Mutating an antibody Fv against a DUF7683 domain-containing protein

The starting design is an antibody Fv that sits against a DUF7683 domain-containing protein from Gammaproteobacteria. Its structures, and every verdict on whether a mutation raises, lowers or preserves binding, come from computation rather than measurement.

Target sequence: MIYTVEAFDNGTGFLVFEETLPEGYDETLKKVMGWTADQQGWEGYDLTRSQLEALENILGKSIYDPAYIFQISCSEQN

Starting design: VH: EVQLVESGGGLVQPGGSLRLSCAASGFTISNYIIHWVRQSPGKGLEWVARISPHEGNTRYADSVKGRFTISADTSKNTAYLQMNSLRAEDTAIYYCSRGMSSNPRFFEYWGQGTLVTVSS VL: DIQMTQSPILLSASVGDRVTITCRASQDIRKKLAWYQQRTNGSPRLLIYSANRLQSGVPSRFSGSRSGTDFTLTISSLQPEDEADYYCQQGLNLNATFGAGTKVEIK

Structure prediction before any mutation:
């Protein structure tokens, strides 16, 4: 499963940038997101600030900006 | 059973105000994105506003920014749309809708709607 | 804004017919497309999300497909209760936009 953090401009609602998470975090993401079921590759979720902070730790960089709304999306590996 | 029930619509003069309510049952609104979507003969379906449950983050369509305010009272399991400085083009049926938890940009459940008419 | 162009505006068909409704996005929206049904005097009802995923409780005669920026809703065998307006909606960005609708009538 491929996970992508998406940043949307709060003013326009348009996607500004995205960051793909490294592989191997399925179980960590279940805990961070509170998922009780496996993701199927079509899902997307709004992130809380605490969820985003956990994802920043996985990415190894700070991406938070109060001008953005953040979501995580799931897609299937080929 | 998931239900959303809108109320507070009516006839109002241009420049007036109305407050719409969206009473939710069968789920806890603080766990979901709640939207207002309106429908008019001239513009069809138009997204109006959303509120995110976790930090109370709000967003508005450009056509209503500065005039409308979306809010929620979790103790009453109810969302609100405060509409100020109403214009004739705000005449529509107003629906509240629950975003899908696994895809909040899609509108999973809709209320019956409440009619707002803005006319002299 | 992302514009959603639906066709046809009006479609008349008989019970049992295969019905196809088209929606074109003004730019690539990936699979971020939903279809809604609205019967006369009713509220919109989600049928299809993410281009081809059937919402729970929706009959299997409804299906969705994508080819680039063109999206299709198909009703494999039209039933009397399918007489309604149908709308597409893009969910690529946070500001959702809807198509103008397609009215499906039973003749």
């Amino acid at each position: 499963m491929i996970y992508t953090v998406e940043a949307f401009d709060n003013g326009t609602g348009f996607l500004v940038f995205e960051e793909t998470l490294p592989e191997g975090y399925d179980e960590t993401l279940k805990k961070v997101m509170g998922w009780t079921a496996d993701q199927q590759g079509w899902e997307g979720y709004d992130l809380t600030r605490s969820q985003l902070e956990a994802l920043e730790n996985i990415l190894g960089k700070s991406i938070y900006d109060p001008a953005y709304i953040f979501q995580i999306s799931c897609s299937e590996q080929n | 059973e998931v239900q959303l029930v809108e109320s507070g619509g009516g006839l109002v003069q241009p420049g007036g105000s109305l407050r719409l309510s969206c009473a939710a049952s069968g789920f806890t609104i603080s766990n979901y994105i709640i939207h207002w979507v309106r429908q008019s003969p001239g513009k069809g379906l138009e997204w109006v506003a959303r509120i995110s449950p976790h930090e109370g983050n709000t967003r508005y369509a450009d056509s209503v920014k500065g005039r409308f305010t979306i809010s929620a009272d979790t103790s009453k399991n109810t969302a609100y749309l405060q509409m100020n400085s109403l214009r004739a083009e705000d005449t529509a049926i107003y629906y509240c809708s629950r975003g899908m938890s696994s895809n909040p940009r899609f509108f999973e459940y809709w209320g019956q709607g409440t009619l707002v008419t803005v006319s002299s | 804004d992302i514009q959603m162009t639906q066709s046809p505006i009006l479609l008349s068909a008989s019970v049992g017919d295969r019905v196809t409704i088209t929606c074109r996005a003004s730019q690539d929206i990936r699979k971020k497309l939903a279809w809604y049904q609205q019967r006369t005097n009713g509220s919109p009802r989600l049928l299809i999300y993410s281009a081809n995923r059937l919402q729970s409780g929706v009959p299997s005669r409804f299906s969705g497909s994508r080819s680039g920026t063109d999206f299709t809703l198909t009703i494999s065998s039209l039933q009397p209760e399918d007489e309604a307006d149908y709308y597409c909606q893009q969910g690529l960005n946070l500001n959702a936009t809807f198509g103008a609708g397609t009215k499906v009538e039973i003749k």

Residues are numbered sequentially along each chain, not by an antibody scheme. Those marked VH or VL belong to the binder, and the rest to the target.

CDR-H3 lies along target residues W42 to D46, pairing its backbone with G44, while VH R50 forms a salt bridge with D46. CDR-L3 meets F8, I69 and the loop from T12 to F14. VL Y49, VL S50 and VL R53 gather around W42, and VL R30 pairs with E6 and E18. Each mutant is made from the running best, initially this design, and compared with it.

1. VH S101, in CDR-H3, only grazes target G44 and Y45. Does VH S101T bring about stronger predicted binding than that of the starting design? No; modelled binding is about the same, and the mutation is not kept. The threonine brushes Y45 alone, while VH P104 loses its packing on Y45 and VL L94 its packing on G13. The added methyl group seems to find little to do.

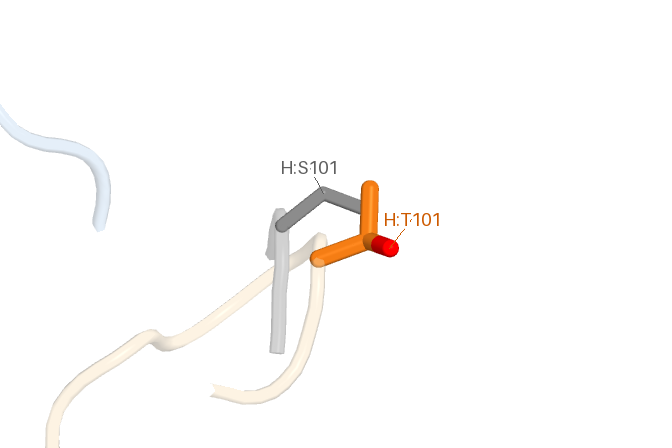
VH S101T, with no target residue near enough to draw; close-ups show the old side chain in gray, the new one in orange and target residues in blue. Each close-up shows one of several predicted models, with close polar atoms joined by dashes; the text follows the consensus of the predictions, so the two can differ.

2. VL Y49 is a framework residue resting against target W42. Will the target be bound less tightly in the model after VL Y49F? No, about equally tightly, so the running best stands. Phenylalanine still packs on W42, though VH P104 slips off Y45. The aromatic ring probably does the work here, with little help from the hydroxyl.

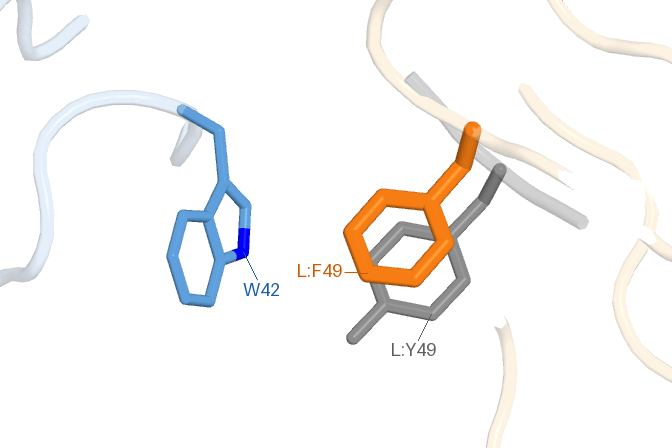
VL Y49F beside target W42.

3. VL N93, in CDR-L3, packs against target F14. Is the VL N93D variant predicted to hold on to the target more tightly? Seemingly yes, and it becomes the running best. The aspartate makes only glancing contact with F8, G13, F14 and L15. VH R59 loses a hydrogen bond to the D9 backbone, and VL R30 its salt bridge with E6. These contacts do not explain the gain.

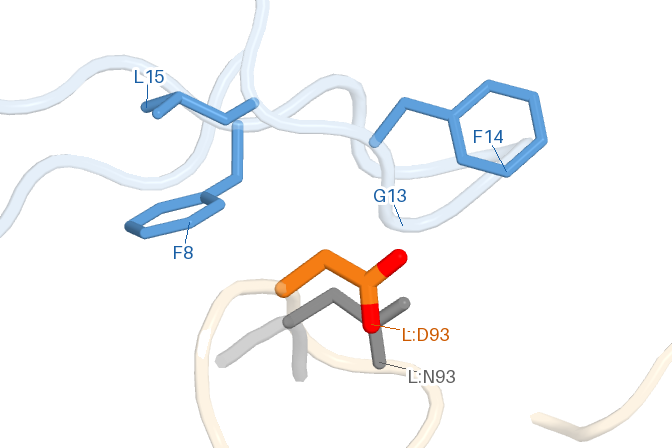
VL N93D with target F8, G13, F14 and L15.

4. VL D93 now skims target F8, G13, F14 and L15. Does VL D93E strengthen the computed binding to the target? No, predicted binding gets much weaker, and aspartate stays. Glutamate packs on F14, as asparagine did, while VH I33 loses its packing on D46. Since the charge is unchanged, the extra length is the likely problem, perhaps pushing a carboxylate against a nonpolar ring.

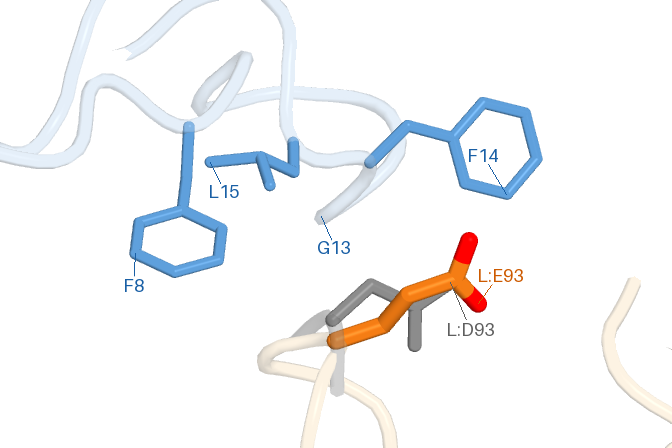
VL D93E with target F8, G13, F14 and L15.

5. VL L92, also in CDR-L3, has only slight contact with target F8. Does VL L92M bring about stronger predicted binding than that of the running best? Yes, stronger binding results in the model, and the mutation is carried forward. Methionine lightly touches both F8 and L15. Its flexible, unbranched chain may fit this hydrophobic edge better, though such faint contacts are thin evidence.

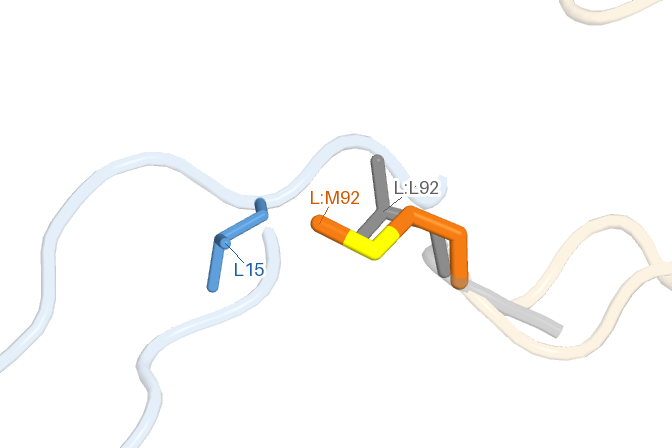
VL L92M near target L15.

6. In CDR-H2, VH R50 makes a salt bridge with target D46, and VH E55 packs on T48. Will the target be bound less tightly in the model after VH R50G/E55Q? No, more tightly, and both mutations join the running best. VH G50 has no steady contact, but VH S52 and VH H54 now hydrogen bond to D46, with the histidine also packing on it. VH Q55 hydrogen bonds to the backbones of L47 and F70 and packs on F70. VH R59 loses a bond to the T12 backbone, and VH M100 leaves W42. Removing arginine may let the loop settle around D46, and an amide can donate hydrogen bonds that a carboxylate cannot. Neither mutation can be credited alone.

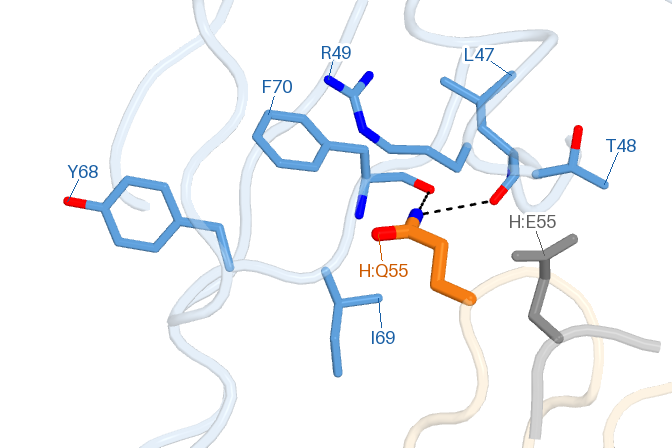
VH E55Q with target L47, T48, R49, Y68, I69 and F70.

7. Neither VH G50 nor the CDR-H3 residue VH F106 has a steady contact with the target. Is the VH G50R/F106Y variant predicted to hold on more tightly? Seemingly not; its grip stays similar, and it is set aside. Arginine restores the D46 salt bridge, while VH S52 and VH H54 let go of D46. VH Y106 remains out of contact, but VH T58 gains a backbone bond to N10, and VH R59 and VH M100 regain T12 and W42. One way of holding D46 appears to replace another, though the two mutations could mask each other.

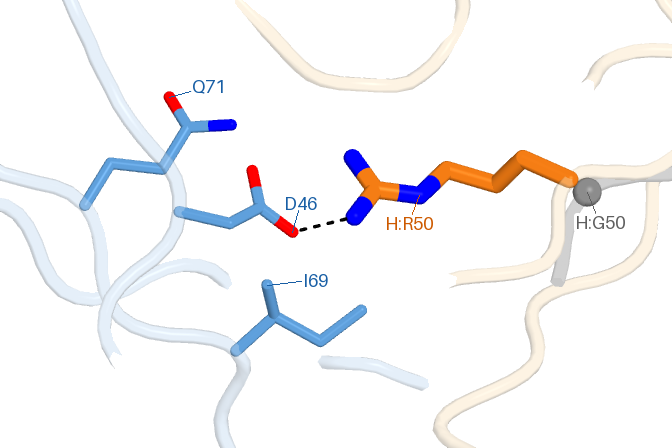
VH G50R with target D46, I69 and Q71.

8. VL L94, in CDR-L3, packs among target F8, G13 and I69, and shares a backbone hydrogen bond with G13. Does VL L94D strengthen the computed binding? No, predicted binding gets far weaker, so leucine stays. The model cannot place this mutant reliably, leaving no new contacts to read. Burying a short, charged side chain between F8 and I69 would probably be costly.

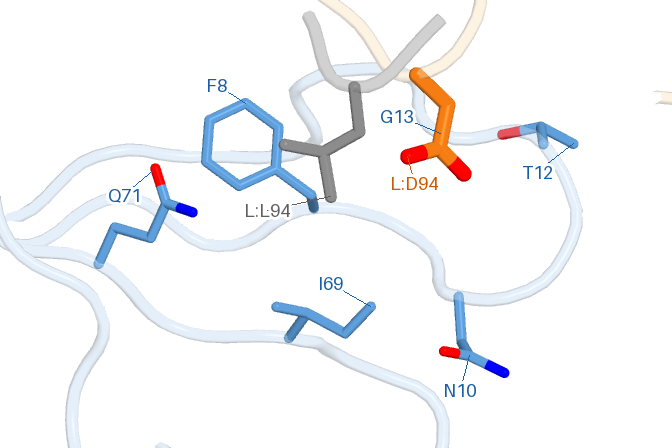
VL L94D laid onto the earlier design's pose, with target F8, N10, T12, G13, I69 and Q71.

9. VH G50 and the CDR-L1 residue VL K31 both lack steady target contacts. Does VH G50R/VL K31N bring about stronger predicted binding than that of the running best? No, modelled binding weakens, and neither mutation is kept. Arginine pairs with D46 and packs on I69, again at the expense of the VH S52 and VH H54 bonds. VH T58 gains a bond to N10, VH R59 reaches T12 and G13, and VL N31 has no steady contact. Because mutant 7 carries the same arginine without a loss, suspicion falls on VL K31N, though this pair cannot settle the matter.

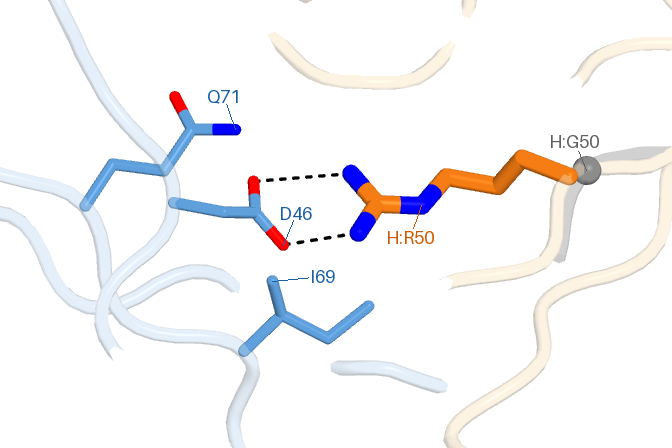
VH G50R with target D46, I69 and Q71.

10. VH H54 hydrogen bonds to target D46 and packs on D46 and T48. VH R59, also in CDR-H2, bonds to the N10 backbone and packs on N10 and I69. Will the target be bound less tightly in the model after VH H54E/R59K? Yes, far less tightly, and the pair is dropped. No dependable pose emerges. Glutamate may repel D46, and lysine may poorly mimic arginine's broad guanidinium group, but their effects cannot be separated.

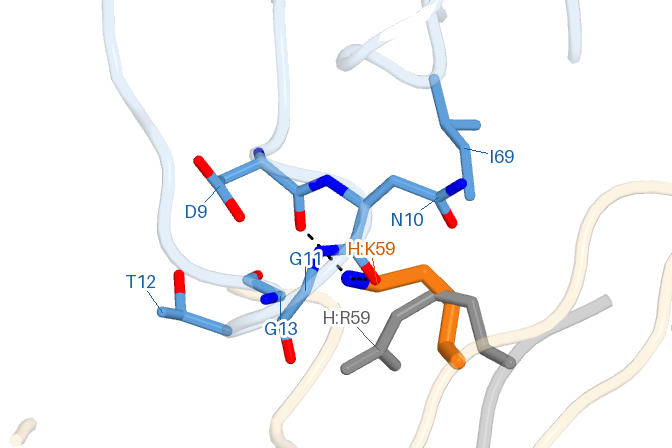
VH R59K with target D9, N10, G11, T12, G13 and I69.

11. VH S52 hydrogen bonds to target D46, and VL S50, in CDR-L2, now just brushes W42. Is the VH S52K/VL S50K variant predicted to hold on more tightly? Seemingly not; its grip loosens greatly, and both serines stay. VH K52 packs on D46 and forms a salt bridge with it, VL K50 packs on W42 and bonds to its backbone, and VL K32 pairs with E6. However, VH H54 loses its hold on D46 and T48. A long lysine may crowd out the histidine, although either mutation could be responsible.

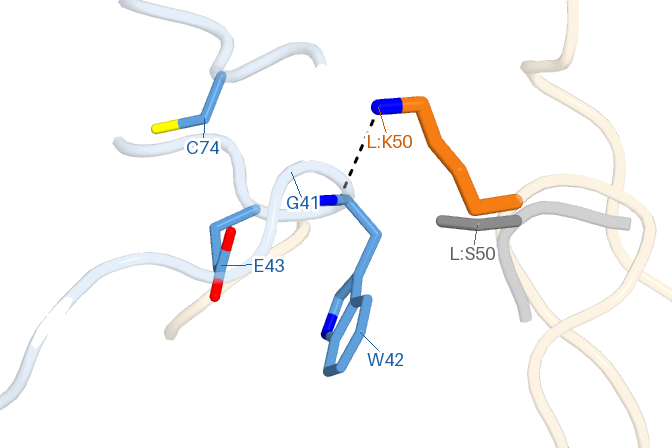
VL S50K with target G41, W42, E43 and C74.

12. VH F106 makes no lasting contact with the target. Does VH F106Y, on its own, strengthen the computed binding? No, predicted binding gets much weaker, and phenylalanine stays. Tyrosine makes no steady contact either. VL K32 gains a salt bridge with E6, but VH H54 loses its bond to D46 and VH P104 its packing on Y45. The effect is presumably indirect, perhaps through the shape of CDR-H3. Mutant 7 tolerates this tyrosine, possibly because VH R50 holds D46 there.

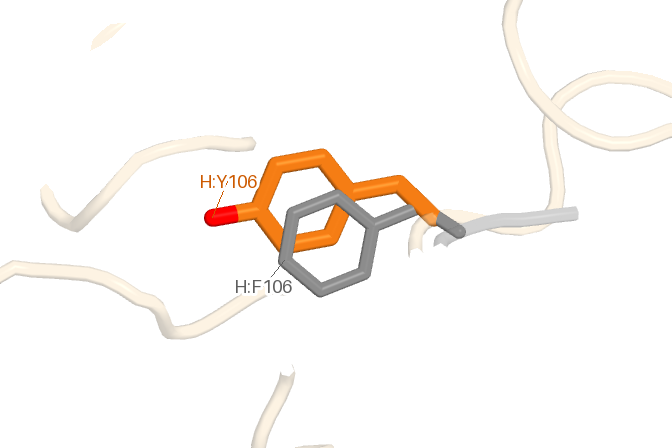
VH F106Y, with no target residue near enough to draw.

13. VH S102, in CDR-H3, packs on target W42, E43 and Y45 and pairs its backbone with G44. Does VH S102G bring about stronger predicted binding than that of the running best? No, modelled binding weakens sharply, so serine is retained. Glycine keeps the backbone bond but loses the packing, and VH H54 no longer bonds to D46. The small side chain probably both fills space and restrains the loop.

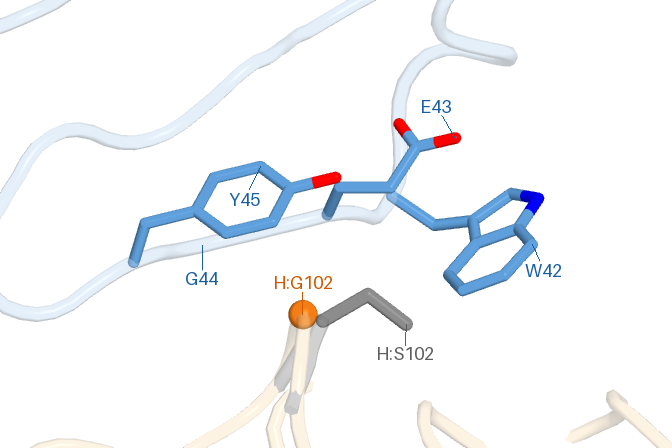
VH S102G with target W42, E43, G44 and Y45.

14. VL K31 has no persistent target contact. Will the target be bound less tightly in the model after VL K31N alone? Yes, much less tightly, and lysine stays. Asparagine grazes W42 and VL R30 regains E6, but VH H54 releases D46 and VH S102 stops packing on W42. Direct contacts at this position do not account for the loss, though the lysine's charge may suit this acidic target. The milder loss in mutant 9 again suggests that VH R50 cushions changes elsewhere.

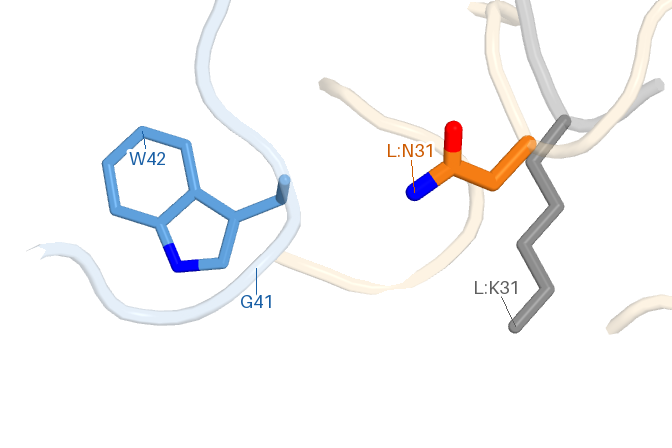
VL K31N near target G41 and W42.

15. VL L94 still nestles among target F8, G13 and I69, its backbone bonded to G13. Is the VL L94F variant predicted to hold on more tightly? Seemingly not; its grip loosens greatly, and leucine is retained. As with aspartate, the model finds no trustworthy pose. Hydrophobicity alone appears insufficient, and the site probably needs leucine's size and shape.

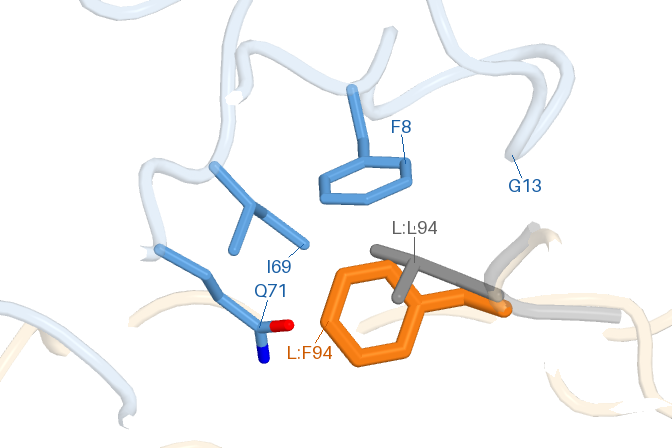
VL L94F with target F8, G13, I69 and Q71.

The best design overall is mutant 6, which carries VH R50G/E55Q and VL L92M/N93D. It is predicted to bind far better than the starting design, with a confidently modelled interface.

Final design: VH: EVQLVESGGGLVQPGGSLRLSCAASGFTISNYIIHWVRQSPGKGLEWVAGISPHQGNTRYADSVKGRFTISADTSKNTAYLQMNSLRAEDTAIYYCSRGMSSNPRFFEYWGQGTLVTVSS VL: DIQMTQSPILLSASVGDRVTITCRASQDIRKKLAWYQQRTNGSPRLLIYSANRLQSGVPSRFSGSRSGTDFTLTISSLQPEDEADYYCQQGMDLNATFGAGTKVEIK

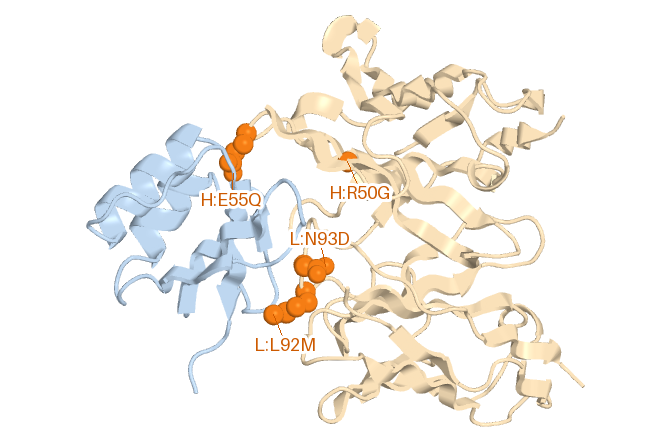
The final complex, with the target in pale blue, the binder in pale orange and side chains that differ from the start as orange spheres.

The predictions favor a binder that holds three parts of this target. At D46, they favor compact hydrogen-bond donors, VH S52 and VH H54, alongside VH G50, with VH Q55 reaching the L47 and F70 backbones. Arginine at VH 50 offers another way to hold D46, but displaces the serine and histidine bonds.

Along W42 to Y45, the models favor backbone pairing with G44, serine at VH 102 and an aromatic ring at VL 49. Around F8, G13 and I69, they favor leucine at VL 94, preceded by methionine at VL 92 and the short aspartate at VL 93. VH R59 supports this side at N10, while VH R105 and VL R30 meet the acidic E6 and E18.

The predictions argue against an acid or an aromatic ring at VL 94, glutamate at VL 93, glycine at VH 102, and the pairs VH H54E/R59K and VH S52K/VL S50K. They also favor keeping VH F106 and VL K31, although neither steadily touches the target. An added salt bridge does not ensure better predicted binding when the hydrogen bonds around D46 are lost.